# Shaping a nanobody against a CheX-like protein

The target is a chemotaxis phosphatase CheX-like domain-containing protein from a Terriglobia bacterium, possibly just one domain of it. The site combines a helical surface, bearing both hydrophobic and acidic side chains, with neighboring loops.

Target sequence: MTDDGIERVLAKSTGEVLEQMFFVRALNEPNPSPPATESQLVAEVSFEGQPSGRLGLRVNAAAARSIAADFLGEDECSLSEGQVGEVICELANIICGSVLSSVESETTFRLKSPRLLSMPEEFAAEGAVVHSVTLDRGVLGVAFSAEKPICPLAV

Starting binder, a 122-residue nanobody: QVQLVETGGGLVQAGGSLRLSCAASGNIDGIASMGWYRQAPGKQRELVAAIFATGLTRYADSVQGRFTISRDNAKNAVYLQMNSLTPEDTAVYFCNAGQNIVRPGGGFPDYWGQGTQVTVSS

Predicted complex (target, then binder):
């Protein structure tokens, strides 16, 4: 229930946010993975509540730049690395909020400001629930973890 | 709860400028985004400009290069400088603020001002 239900929430939230707010289509078939040497952007959103936890988001540089260009309505070549990072942070924040809106809690959750991580291996905490989305320009992964089991809202 | 009060609307000739202001008060802790939406008669409300806590700004295509959003964190205020106005900019402009607090079933709460009329005459 908890892990399987949260994985469905994570997958639904990620897909809906990408398509509806960032205008990015998730592909159903696999693409070749980005080269192992391509840089990754990793964002983190921590939240406080009952329970507290975090969401990590990892995306290859090409996909990140494409997402940021679509979000800002700009050409990819005009974007700074800072702008790309800021958009990826906002994407993580919105996905985290969407996930948390769909779980049971007696209290509200307060999300801390999203931030980029310098070490991509910090993407997923031990025991995190992970979902990956194939994109035209690469792969986006999200990892969700909480200090205690967390359940989807009953319908 | 958060209250938003808009000022600065009015009547202006085409080609002119206006500056809208919006001040936030109340429980402003956790305000992450602020912005401006507009609604012309018979149309749906649309985003005009947003500014996020990180400083990132986003503009509608129709106002890019003419409008500038800015934020004064000390005053908990957001501003919209509108230049080169055209009759198509005529609308009620609403201030919006989003709070980075999530209620189960409710998502991120956001707050709206009462709106201020901007009328651009030809």
């Amino acid at each position: 229930m908890t892990d399987d239900g949260i994985e469905r929430v994570l997958a639904k939230s990620t897909g809906e946010v990408l398509e509806q707010m960032f205008f990015v289509r998730a592909l159903n078939e696999p693409n070749p993975s980005p080269p192992a040497t391509e840089s990754q952007l990793v964002a983190e959103v921590s939240f406080e509540g009952q329970p507290s936890g975090r969401l990590g988001l990892r995306v290859n540089a090409a996909a990140a730049r494409s997402i940021a260009a679509d979000f800002l309505g700009e050409d990819e070549c005009s974007l700074s690395e800072g702008q790309v990072g800021e958009v990826i942070c906002e994407l993580a924040n919105i996905i985290c909020g969407s996930v948390l809106s769909s779980v049971e809690s007696e209290t509200t959750f307060r999300l801390k400001s999203p931030r980029l991580l310098s070490m991509p291996e910090e993407f997923a905490a031990e025991g995190a629930v992970v979902h990956s989305v194939t994109l035209d320009r690469g792969v986006l992964g999200v990892a969700f973890s909480a200090e205690k089991p967390i359940c989807p809202l009953a319908v | 709860q958060v209250q938003l009060v808009e000022t600065g609307g009015g009547l202006v000739q085409a080609g002119g400028s206006l500056r809208l202001s919006c001040a936030a008060s109340g429980n402003i802790d956790g305000i992450a985004s602020m912005g401006w939406y507009r609604q012309a008669p018979g149309k749906q409300r649309e985003l005009v400009a947003a500014i996020f806590a990180t400083g990132l700004t986003r503009y509608a295509d129709s106002v890019q290069g003419r409008f500038t959003i800015s934020r004064d964190n000390a005053k908990n205020a957001v501003y919209l400088q509108m230049n080169s106005l055209t009759p198509e900019d005529t609308a009620v402009y609403f201030c919006n603020a989003g709070q980075n607090i999530v209620r189960p079933g409710g998502g991120f709460p956001d707050y709206w001002g009462q709106g201020t009329q901007v009328t651009v005459s030809s």

Numbering runs sequentially along each chain and follows no antibody scheme. Every structure and binding outcome here is computed, and none is measured.

At the start, the binder's CDR2 loop rests against target F71, L72, E86, V87 and E90. CDR3 spans target N93 to S101 and the loop leading to L111, while D29 in CDR1 forms a salt bridge with target R110. Each step mutates the running best, the best binder so far.

## Step 1: Position 58

In CDR2, R58 lies against target F71 and hydrogen-bonds to its backbone. With R to K at position 58, does the binder become less sticky toward the target?

No, it is predicted to become far stickier, and this variant is now the running best. K58 keeps the positive charge and the same contacts, so these do not explain the gain.

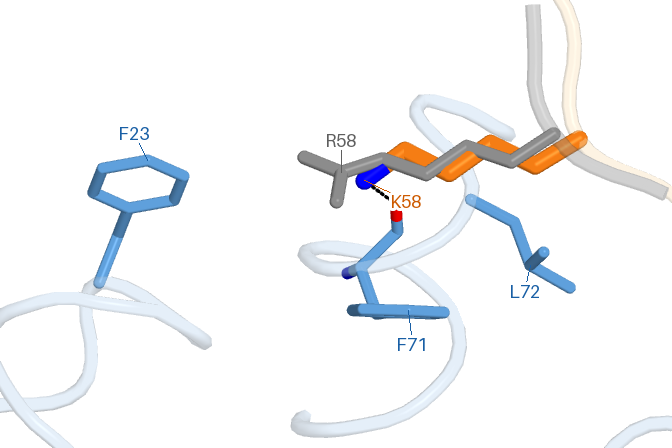
R to K at position 58, with the old side chain gray, the new one orange, and target F23, F71 and L72 blue. Throughout, dashed lines are the polar contacts of just the one model drawn; only those that persist from model to model count as bonds in the text.

## Step 2: Positions 52 and 101

Consider F to G at position 52 and I to M at position 101. F52 in CDR2 touches target F71 and E90, and I101 in CDR3 touches target T108 and R110. Does the pair raise, lower or preserve binding?

It lowers predicted binding sharply and is dropped. M101 keeps the same partners and binder N100 gains a hydrogen bond to the target L111 backbone, but G52 has no lasting contact. Losing the aromatic ring is the likelier cause, though neither mutation is tested alone.

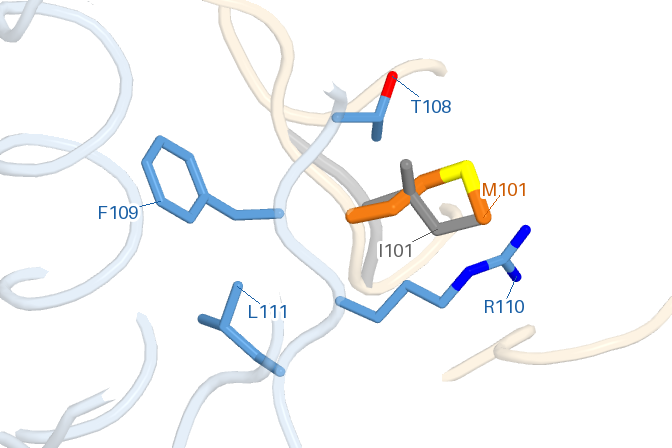
I to M at position 101, beside target T108, F109, R110 and L111.

## Step 3: Position 100

N100 in CDR3 hydrogen-bonds to target N93, rests on target L111 and pairs with it backbone to backbone. With N to S at position 100, does the variant bind less or more avidly than the running best?

Far less avidly, by prediction, so N100 stays. No reliable bound arrangement emerges, leaving no contacts to inspect. Serine may be too short to replace asparagine's hydrogen-bonding amide.

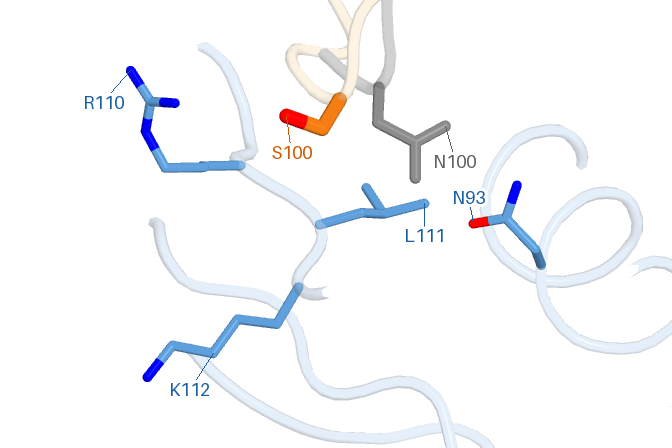
N to S at position 100, with target N93, R110, L111 and K112.

## Step 4: Positions 52, 53 and 57

Take F to Y at position 52, A to S at position 53 and T to R at position 57, all in CDR2. F52 meets target F71 and E90, A53 has no regular partner, and T57 grazes target L72. Does the binder become less sticky?

No, it is modelled as stickier, and all three carry forward. Y52 preserves the ring's contacts, S53 brushes target S113 and P114, and R57 still only grazes L72. These small differences single out no one mutation.

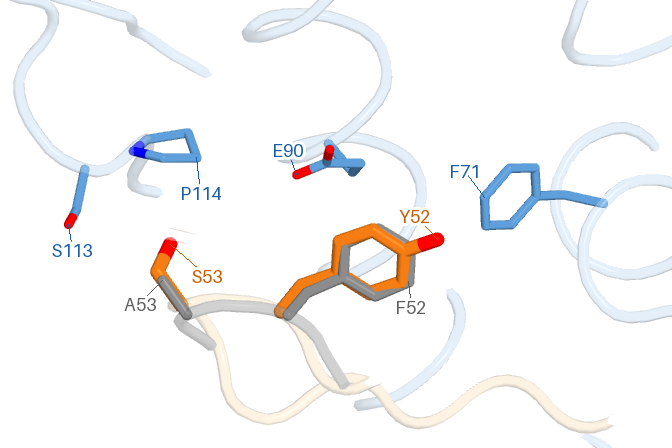
F to Y at position 52 and A to S at position 53, with target F71, E90, S113 and P114.

## Step 5: Positions 30 and 53

Consider G to N at position 30 and S to I at position 53. G30 in CDR1 makes no stable contact, and S53 only skims target S113 and P114. Does binding rise, fall or hold?

Predicted binding rises, giving a new running best. N30 leans on target R110 and hydrogen-bonds to the L111 backbone, while I53 settles against S113 and P114. Elsewhere, binder N100 gains a hydrogen bond to that backbone, and some contacts lapse, including binder Q64's bond to target E74. Both larger side chains reach surface their predecessors hardly used, so either could contribute.

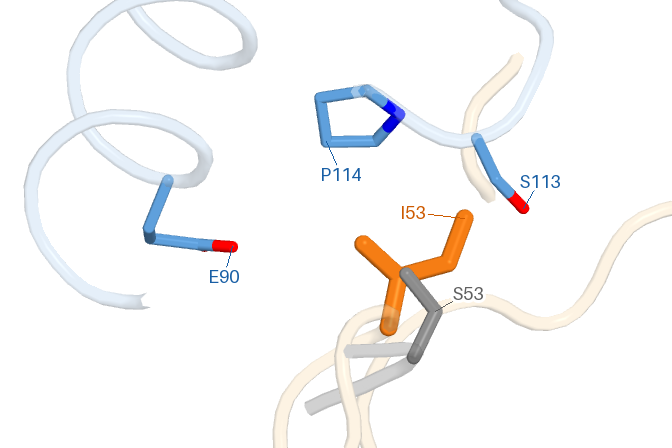
S to I at position 53, near target E90, S113 and P114.

## Step 6: Positions 30, 98 and 106

Next come N to D at position 30, G to I at position 98 and G to Y at position 106. N30 engages target R110 and L111. In CDR3, G98 has no consistent target contact and G106 brushes target S101. Does this variant bind less or more avidly?

About equally avidly in the prediction, so the running best stands. D30 forms a salt bridge with R110 as binder D29 loses its own, which suggests an even trade. Neither I98 nor Y106 adds a firm contact.

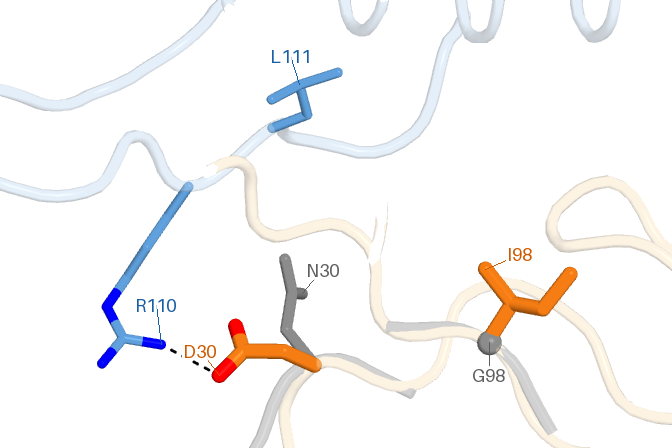
N to D at position 30 and G to I at position 98, with target R110 and L111.

## Step 7: Position 56

L56 in CDR2 nestles among target F71, L72, E86 and V87. With L to I at position 56, is the binder less sticky?

No, it is predicted to be about as sticky, and L56 remains. I56 keeps L72, E86 and V87 and trades F71 for target Q83. This patch seems to tolerate another aliphatic side chain of the same size.

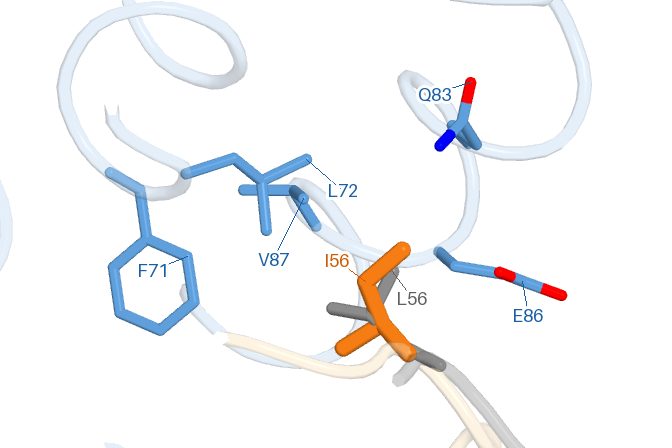
L to I at position 56, among target F71, L72, Q83, E86 and V87.

## Step 8: Position 30

Consider N to D at position 30 alone, where N30 touches target R110 and bonds to the L111 backbone. Does it raise, lower or preserve binding?

It roughly preserves computed binding and is not adopted. D30 gives up the backbone bond and again takes over the R110 salt bridge from binder D29. A second acid apparently just moves the existing charge pair.

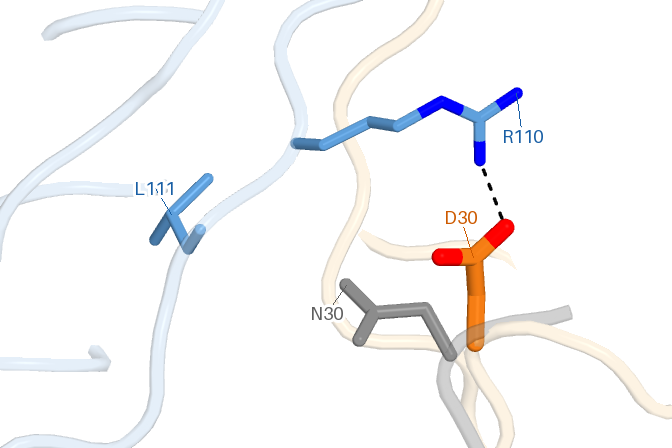
N to D at position 30, beside target R110 and L111.

## Step 9: Positions 100 and 104

This step pairs N to T at position 100 with P to G at position 104. N100 bonds to target N93 and L111, and P104, also in CDR3, rests on target S105 and T107. Is binding less or more avid?

It is predicted to be far less avid, and both are discarded. T100 retains only the backbone pairing with L111, and G104 merely skims target L100, S101 and V103. CDR1 contacts also shift, costing D29 its salt bridge. The missing amide fits step 3, though losing proline's rigidity may hurt too.

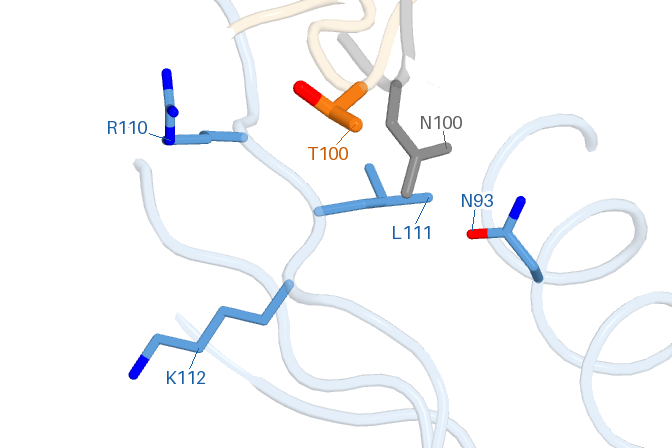
N to T at position 100, with target N93, R110, L111 and K112.

## Step 10: Position 100

The side chain of binder N100 hydrogen-bonds to target N93 and the L111 backbone. With the similarly sized substitution N to L at position 100, does the binder lose stickiness?

Yes, it is modelled as far less sticky, so N100 stays. Leucine keeps the packing and backbone pairing with L111 but cannot form side-chain hydrogen bonds, and binder N30 slips off target R110. Taken with serine and threonine, this suggests the position needs both asparagine's reach and its polarity.

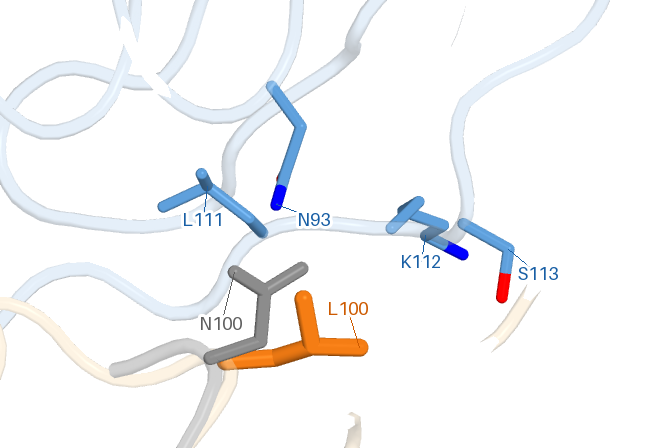
N to L at position 100, with target N93, L111, K112 and S113.

## Step 11: Position 56

Consider L to Y at position 56, where leucine contacts target F71, L72, E86 and V87. Does binding rise, fall or hold?

Predicted binding falls steeply, and the running best is unchanged. Y56 meets target L72, Q83 and E86 but loses F71 and V87, and binder K58 no longer lies against F71. The ring is probably too bulky to sit where leucine and isoleucine do.

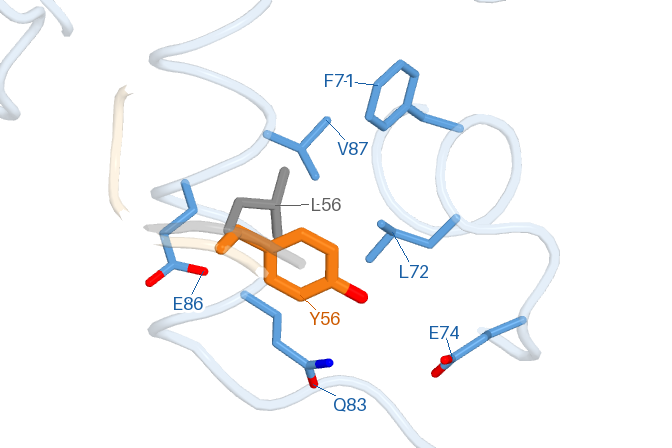
L to Y at position 56, among target F71, L72, E74, Q83, E86 and V87.

## Step 12: Positions 56 and 107

Now take L to K at position 56 with G to D at position 107. L56 touches the target's acidic E86 as well as F71, L72 and V87, while G107 in CDR3 grazes target S101. Does the variant bind less or more avidly?

Far less avidly, the prediction says, and neither mutation is kept. The binder cannot be placed with confidence. Burying a charge among hydrophobic residues may outweigh any attraction to E86, but D107 could share the blame.

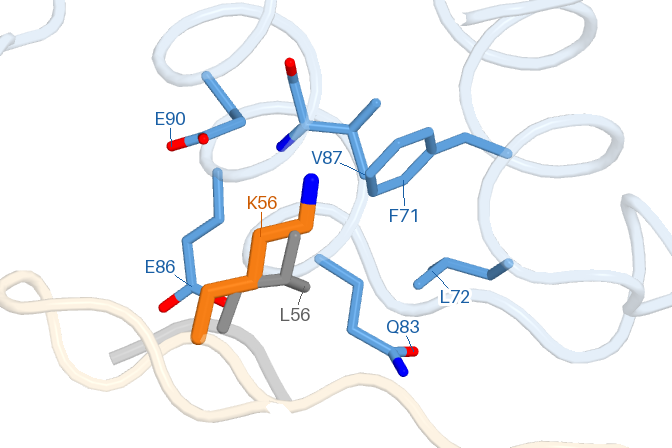
L to K at position 56, laid onto the earlier design's pose, with target F71, L72, Q83, E86, V87 and E90.

## Step 13: Position 98

Binder G98 has no lasting contact with the target. With G to I at position 98 alone, does the binder become less sticky?

No, it is predicted to be stickier and becomes the running best. I98 has no regular target partner either, but its CDR3 neighbors shift. Binder I101, V102 and P104 gain contact with target R110, F109 and E106 respectively, while binder R103 and G105 let go of target T108 and S101. Isoleucine may steady the loop's shape, a benefit perhaps masked by the accompanying mutations in step 6.

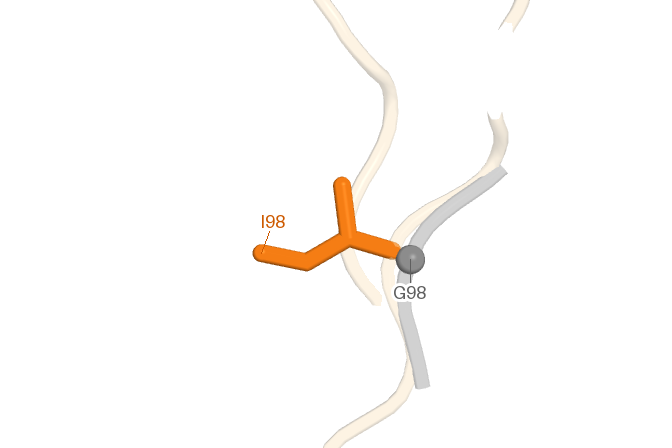
G to I at position 98, with no target residue close enough to draw.

## Step 14: Positions 29 and 54

Consider D to S at position 29 and T to L at position 54. D29 makes the salt bridge to target R110, and T54 in CDR2 rests on target E86. Do they raise, lower or preserve binding?

They roughly preserve predicted binding and are not carried forward. S29 only brushes R110, while L54 reaches target C89 and P114 instead of E86. New packing may offset the lost bridge, or both changes may matter little.

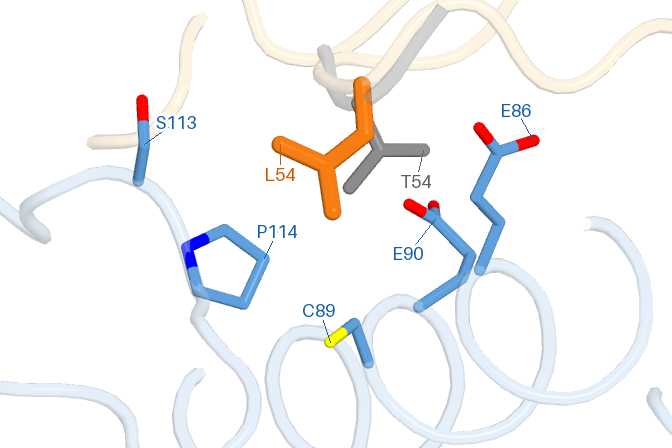
T to L at position 54, near target E86, C89, E90, S113 and P114.

## Step 15: Position 107

Binder G107 has only glancing contact with target S101. With G to P at position 107, is binding less or more avid?

It is computed to be about equally avid, so glycine stays. P107 touches S101 just as lightly, suggesting that this spot tolerates a stiffer backbone without profiting from it.

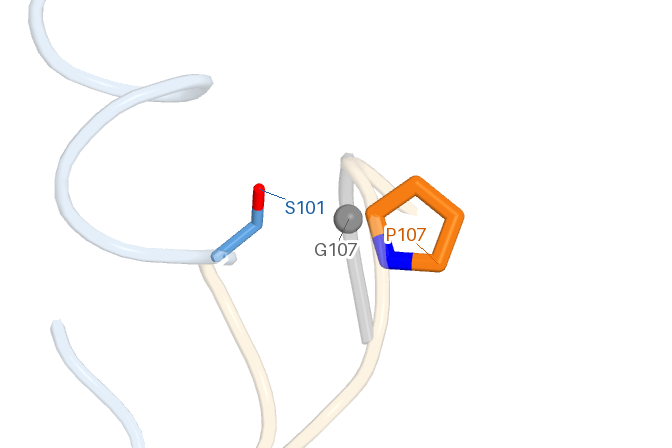
G to P at position 107, beside target S101.

## Step 16: Positions 52, 56 and 106

Take Y to V at position 52, L to W at position 56 and G to S at position 106. Y52 lies on target F71 and E90, L56 meets target L72, E86 and V87, and G106's backbone now bonds to target S101. Is the binder less sticky?

Yes, far less sticky by prediction, and all three are dropped. V52 hardly reaches E90, W56 touches only F71 and L72, and S106 loses the hydrogen bond. Binder K58 also loses its bond to F71. A missing ring at 52 and excess bulk at 56 echo earlier steps, but their effects cannot be separated.

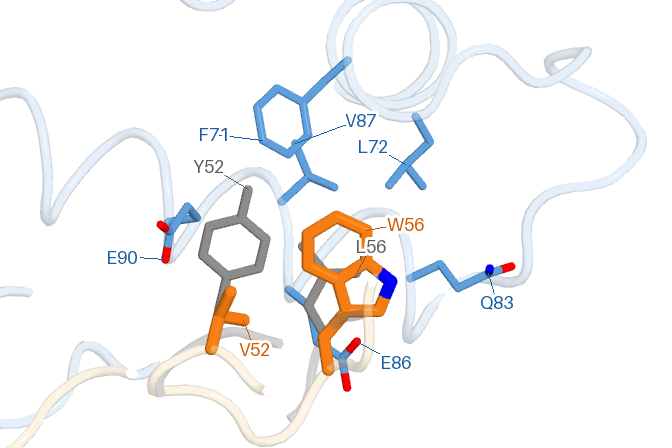
L to W at position 56 and Y to V at position 52, with target F71, L72, Q83, E86, V87 and E90.

## Step 17: Positions 30 and 57

Consider N to G at position 30 and R to P at position 57. N30 bonds to the target L111 backbone, and R57 grazes target L72. Does binding rise, fall or hold?

Predicted binding falls, so the running best stands. G30 loses the bond and only skims target R110, P57 still grazes L72, and several CDR3 contacts rearrange. The lost bond is a plausible cause, though proline might also strain CDR2.

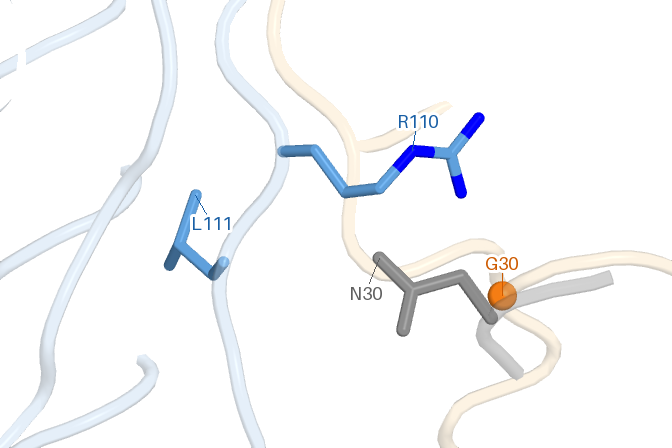
N to G at position 30, beside target R110 and L111.

## The resulting design

The overall best comes from step 13. It differs from the start by carrying N30, Y52, I53, R57, K58 and I98, and it is predicted to bind far better, with a confidently modelled interface.

Its sequence: QVQLVETGGGLVQAGGSLRLSCAASGNIDNIASMGWYRQAPGKQRELVAAIYITGLRKYADSVQGRFTISRDNAKNAVYLQMNSLTPEDTAVYFCNAIQNIVRPGGGFPDYWGQGTQVTVSS

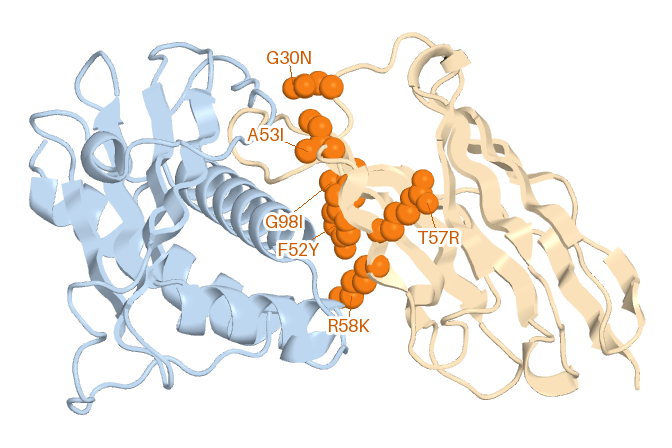
The whole final complex, with the target pale blue, the binder pale orange and side chains that differ from the start as orange spheres.

## What this target wants from a binder

In CDR3, the predictions favor asparagine at position 100, whose amide reaches target N93 and the L111 backbone. Hydrophobic I101, V102, P104 and F108 on the binder supply the surrounding packing, although V102 and F108 are never varied. Isoleucine is favored over glycine at 98, apparently for its effect on the loop.

In CDR2, they favor an aromatic ring at 52 against target F71 and E90, leucine or isoleucine at 56 reaching target V87, and lysine over arginine at 58. Isoleucine at 53 and asparagine at 30 are favored as a pair, and one acid in CDR1 appears sufficient for target R110.

The predictions argue against replacing binder N100 or putting tyrosine at 56. Less directly, because other mutations come along, they also disfavor tryptophan or lysine at 56, a small residue at 52, and glycine at 30 combined with proline at 57.